The target is the PUA domain of ribosomal RNA large subunit methyltransferase I from Escherichia coli O157:H7.

Target sequence: SVRLVLAKGREKSLLRRHPWVFSGAVARMEGKASLGETIDIVDHQGKWLARGAYSPASQIRARVWTFDPSESIDIAFFSR

Starting minibinder sequence: MSGLSKEEILAILERYRERLERAKSLKEKLRLLKELRRSELFKEYAKEGFSDSEVRRIESRAENAPPGDEEAKKMVSYYALDIVDNIEAELE

The two are predicted to dock like this:
């Protein structure tokens, strides 16, 4: 799956359950995703933090819909 | 800023979080973000992935939003908290 890798130190907002990832927090992407696609968000060491919707052209690069690794896209679909 | 201890900086950041939470309007939250961007703490500590121009882009987006826009208020709040979290990480 597609992974949005955060720069070192930028994971702290997600650890506080703040649900947005800003473009400046992103070190790189592993894989390719289009607008609205679900991606995994990981810290600089690859530790999973969240799953959310990707916005490639937005300053709000990802919007988290779950901090629970067991939740699927079906829940996000119904919650949006 | 070279004269402040880690503990003093953390206290300043915690007071900033409290001010940001108490701010109810987009205008108030935006003022707090601008205050943070202009601060010596930002200049000294908020380096990787933050620049004056990037923060100004967030400010501009918020300035163009309607006064009661809840998403804009969340954007400003979360962005400011992201800066604060980055400053704390630089103290580690």

The structures and binding effects described here all come from computational prediction, and none has been measured.

The first round mutates binder Lys74 to Met in helix 5, and predicted binding is essentially unchanged. Both side chains rest against target Trp20, which suggests that this contact can do without a positive charge. The starting design remains the reference, the best design so far, on which each mutation is made.

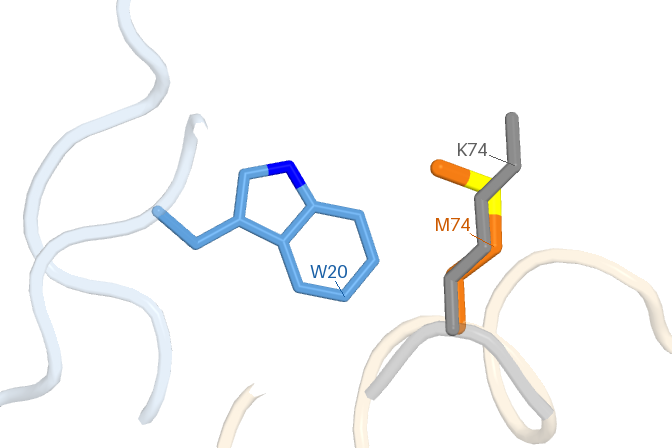
Lys74 to Met beside target Trp20, with the old side chain in gray, the new one in orange and the target in blue. Here and below, any dashes link polar atoms that lie close in one sampled model; the text counts only contacts that most of the models share.

Mutating binder Arg17 to Asp in helix 1 improves predicted binding. The arginine sits near the like charge of target Arg16, whereas the aspartate forms a salt bridge with target Arg17, so repulsion probably gives way to attraction. Binder Glu54 also gains hydrogen bonds to target Gln59. This variant becomes the reference.

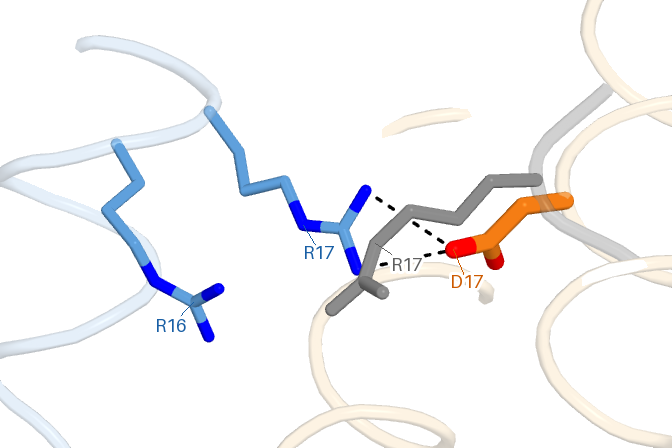
Binder Arg17 to Asp, with target Arg16 and Arg17.

With binder Asp17 to Trp, predicted affinity decreases. The neutral ring cannot replace the salt bridge to target Arg17 and finds no lasting contact of its own. Charge appears more useful than bulk here, and Asp17 is retained.

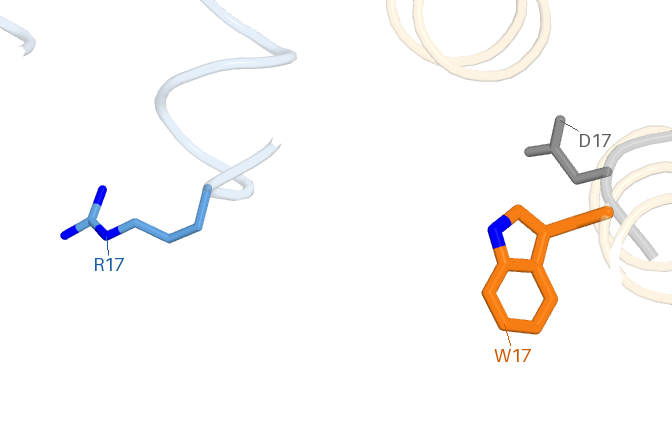
Asp17 to Trp near target Arg17.

In helix 4, binder Arg57 to Glu greatly reduces predicted binding. The arginine lies against target Gln59, but the variant cannot be placed reliably on the target, leaving the cause uncertain. Adding negative charge is evidently no general recipe for this basic surface.

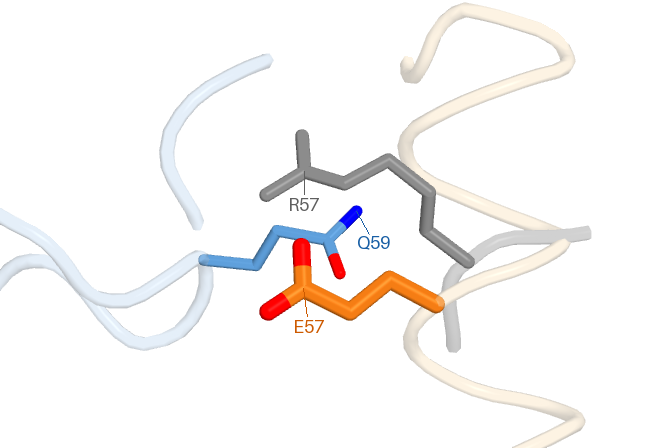
Arg57 to Glu, overlaid on the reference pose, with target Gln59.

One turn along, the binder carrying Arg61 to Ile is predicted to bind worse. The mutation removes a like charge near target Arg63, but also a hydrogen bond to target Ser58. Isoleucine instead meets target Gln59, and the binder shifts, losing its Asp17 salt bridge and Glu54 hydrogen bonds. These losses may outweigh any relief from repulsion.

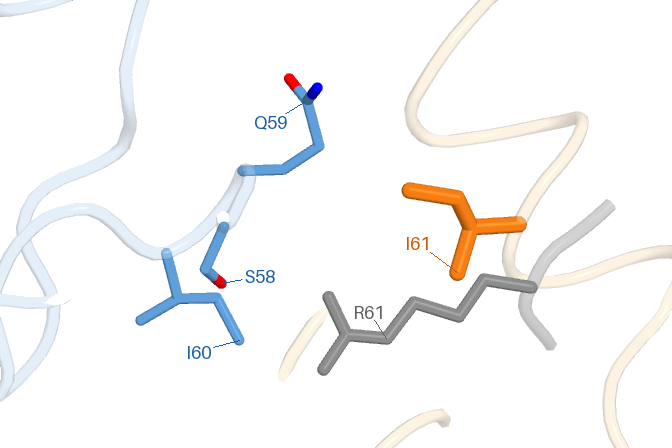
Arg61 to Ile, with target Ser58, Gln59 and Ile60.

The next round mutates binder Gly49 to Asn in helix 3, and predicted affinity decreases. Glycine only grazes target Gly24, while the asparagine's backbone forms a hydrogen bond with target Arg10. That gain apparently fails to offset the loss of the binder's Asp17 salt bridge and Glu54 hydrogen bonds.

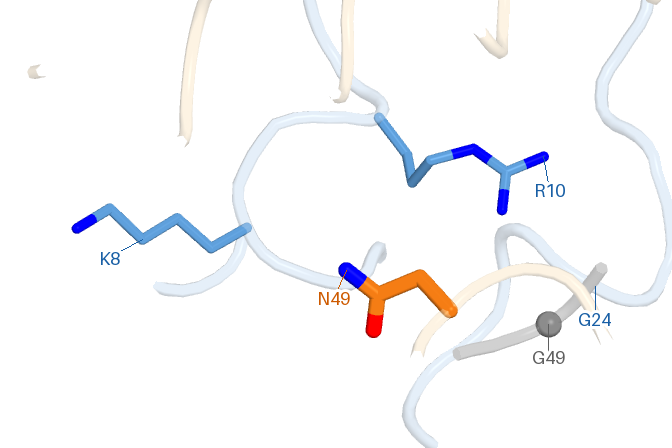
Gly49 to Asn, with target Lys8, Arg10 and Gly24.

Gly49 to Ser, at the same site, is expected to give a weaker binder. Serine merely brushes target Arg10, and binder Glu54 and Asp82 lose hydrogen bonds to target Gln59 and His18, respectively. Both replacements disturb contacts elsewhere, so glycine's small size or backbone freedom may suit this helix end.

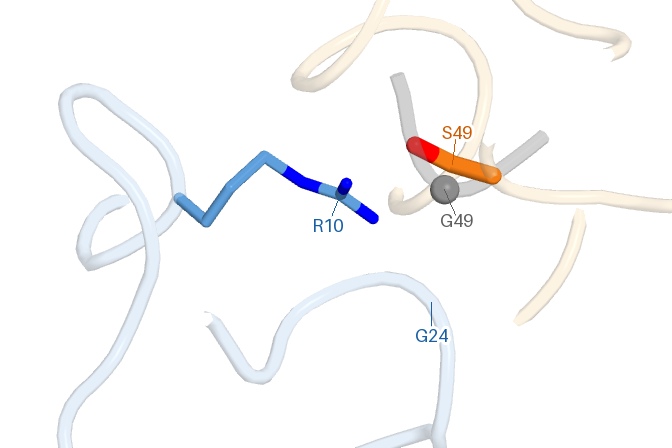
Gly49 to Ser near target Arg10 and Gly24.

Binder Arg57 to Leu sharply decreases predicted affinity. No dependable complex emerges to show whether leucine keeps the contact with target Gln59. Since acidic and hydrophobic replacements both fare badly, arginine's reach or charge may matter more than its modest contact suggests.

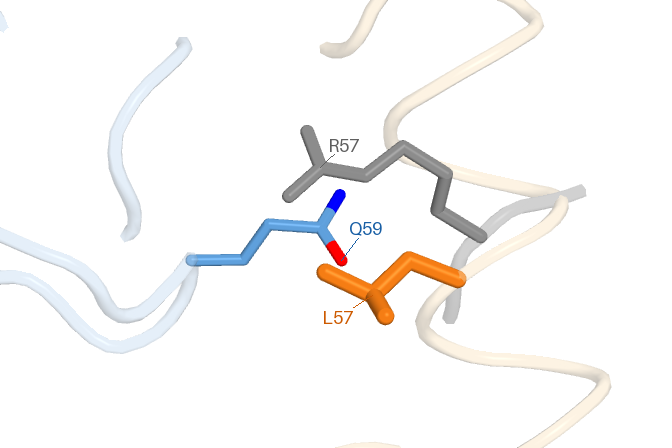
Arg57 to Leu, superimposed on the reference pose, with target Gln59.

Mutating binder Lys74 to Ile reduces predicted binding. Isoleucine still touches target Trp20, but the binder moves and gives up its Asp17 salt bridge and the hydrogen bonds from Glu54 to target Gln59. A side chain branched near the backbone may fit less easily than flexible lysine or methionine.

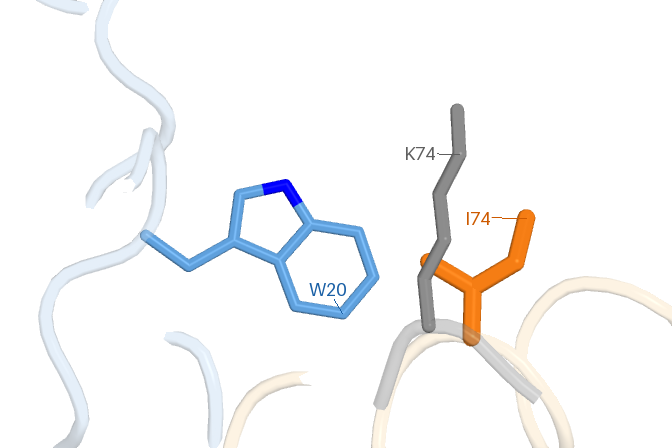
Lys74 to Ile beside target Trp20.

With Lys74 to Arg, the binder is predicted to bind worse. The charge and the contact with target Trp20 persist, yet binder Asp17 loses its salt bridge and binder Tyr78 its backbone hydrogen bond to target His18. The local contact does not explain this, although the position may prefer a slender chain to a broad guanidinium tip.

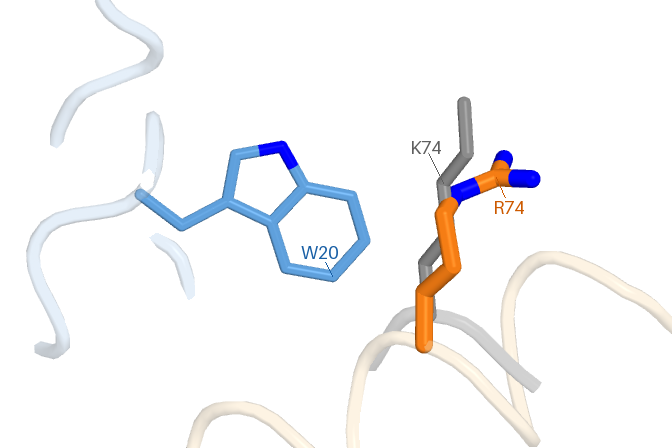
Lys74 to Arg beside target Trp20.

Further along helix 5, binder Asp82 to Leu causes a large drop in predicted affinity. The aspartate forms a salt bridge with target Arg10, hydrogen bonds to target Ser13 and His18, and lies against target Phe22. The variant has no trustworthy placement, plausibly because leucine can supply none of those polar interactions.

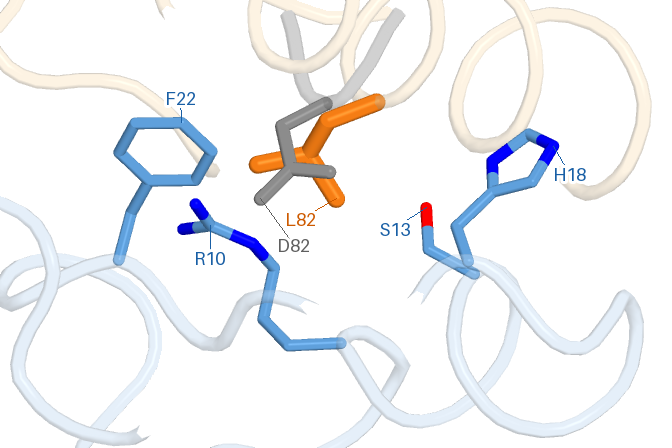
Asp82 to Leu among target Arg10, Ser13, His18 and Phe22.

Binder Tyr78 to Leu, also in helix 5, strongly reduces predicted binding. The tyrosine spreads across target His18, Pro19, Trp20 and Phe22. Leucine's contacts cannot be assigned with confidence, but a smaller aliphatic group probably covers this ring-rich patch poorly.

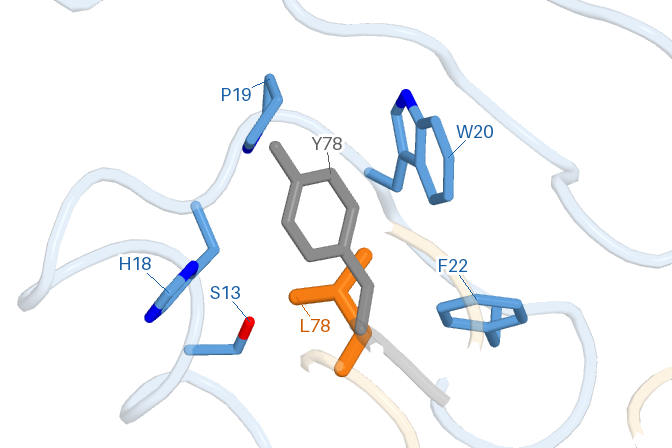
Tyr78 to Leu, with target Ser13, His18, Pro19, Trp20 and Phe22.

Glu54 to Arg, in the binder's helix 4, is expected to yield a much weaker binder. Glutamate hydrogen bonds to target Gln59 through both backbone and side chain, whereas the variant's binding mode is uncertain. A longer, positive residue may disrupt those bonds and be repelled by the basic surface.

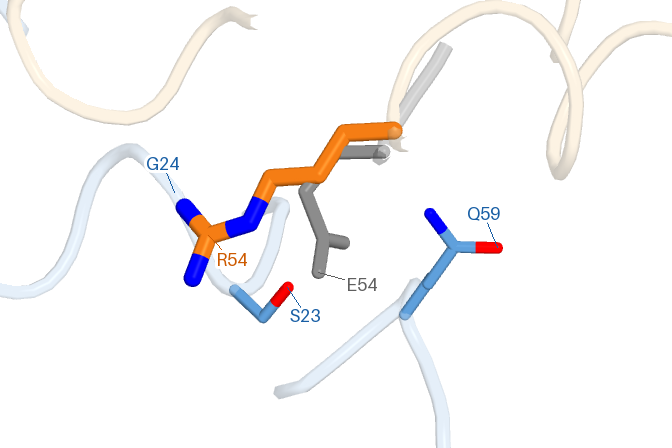
Glu54 to Arg, with target Ser23, Gly24 and Gln59.

For binder Asp82 to Met, predicted affinity decreases steeply, and the complex is poorly defined. Methionine is more flexible than leucine but likewise cannot reproduce the carboxylate's bonds to target Arg10, Ser13 and His18. Together, the two mutations point to a need for polar chemistry here.

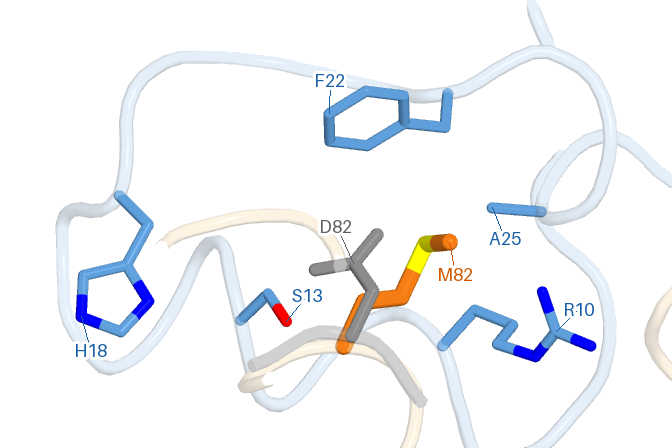
Asp82 to Met among target Arg10, Ser13, His18, Phe22 and Ala25.

The binder with Glu54 to Trp is predicted to bind far worse. No reliable arrangement replaces the one in which glutamate bonds to target Gln59. Tryptophan is neutral, so added positive charge cannot explain both results at this position; excess bulk or loss of the carboxylate could.

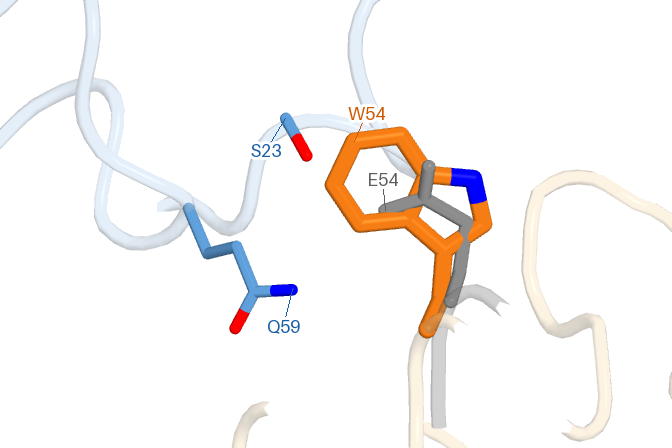
Glu54 to Trp near target Ser23 and Gln59.

Mutating binder Glu71 to His in helix 5 greatly reduces predicted binding. The glutamate leans on target Trp20 and forms a salt bridge with target Arg63. The variant's position is unresolved, but a largely neutral histidine would presumably forfeit that charge pairing.

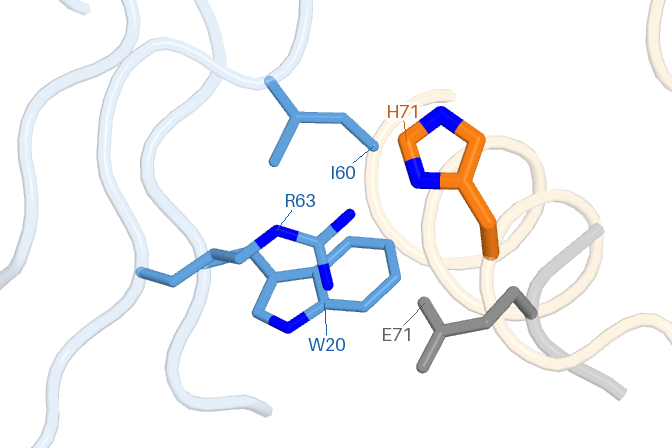
Glu71 to His, overlaid on the reference pose, with target Trp20, Ile60 and Arg63.

With binder Asn86 to Tyr in helix 5, predicted affinity increases greatly. Asparagine scarcely reaches target Arg10, whereas tyrosine lies against both Gly9 and Arg10 of the target. Target Arg10 also gains a hydrogen bond to the backbone of binder Gly49 and a salt bridge with binder Glu54, which releases target Gln59. Binder Arg61 no longer sits close to target Arg63. The ring probably helps both by adding contact surface and by settling the target's Arg10 among new partners. The mutation is kept.

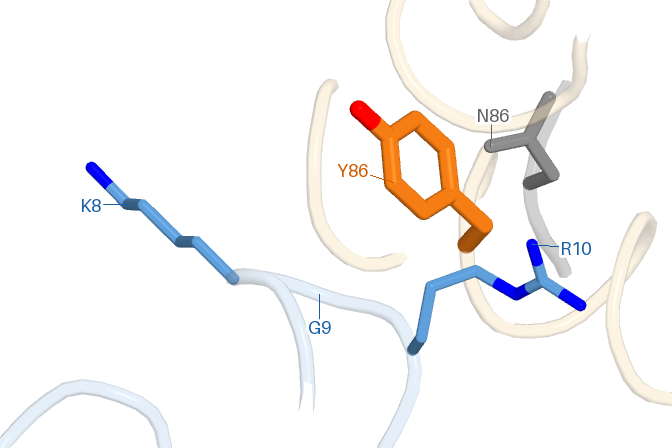
Asn86 to Tyr, with target Lys8, Gly9 and Arg10.

The best design of the series combines Arg17 to Asp with Asn86 to Tyr, and is predicted to bind far better than the starting design, with a confidently modelled interface.

Final minibinder sequence: MSGLSKEEILAILERYDERLERAKSLKEKLRLLKELRRSELFKEYAKEGFSDSEVRRIESRAENAPPGDEEAKKMVSYYALDIVDYIEAELE

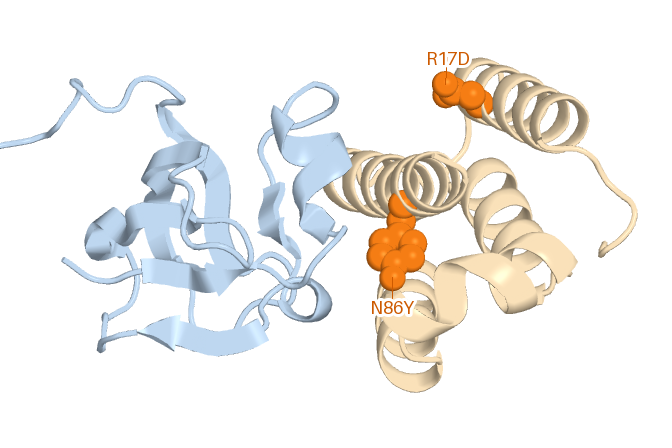
The final complex, with the target in pale blue, the binder in pale orange, and the side chains of binder Asp17 and Tyr86 as orange spheres.

Against this target, the predictions favor a binder whose helix 5 combines aromatic contact with well-placed acids. Binder Tyr78 covers target His18, Trp20 and Phe22, with binder Met75 and Tyr79 also meeting that phenylalanine, while binder Tyr86 covers target Gly9 and Arg10. Among the binder's acids, Glu71 pairs with target Arg63, and Asp82 hydrogen bonds to target Ser13 and His18. Binder Asp85 and Glu88 pair with target Arg16, although no round tests them. From other helices, binder Asp17 and Glu54 engage target Arg17 and Arg10, respectively.

The predictions also favor keeping the binder's Gly49, Arg57 and Arg61, along with a slender, flexible side chain at position 74. They disfavor arginine or tryptophan at binder positions 17 and 54, histidine at 71, isoleucine or arginine at 74, leucine in place of the ring at 78, and hydrophobic replacements for Asp82.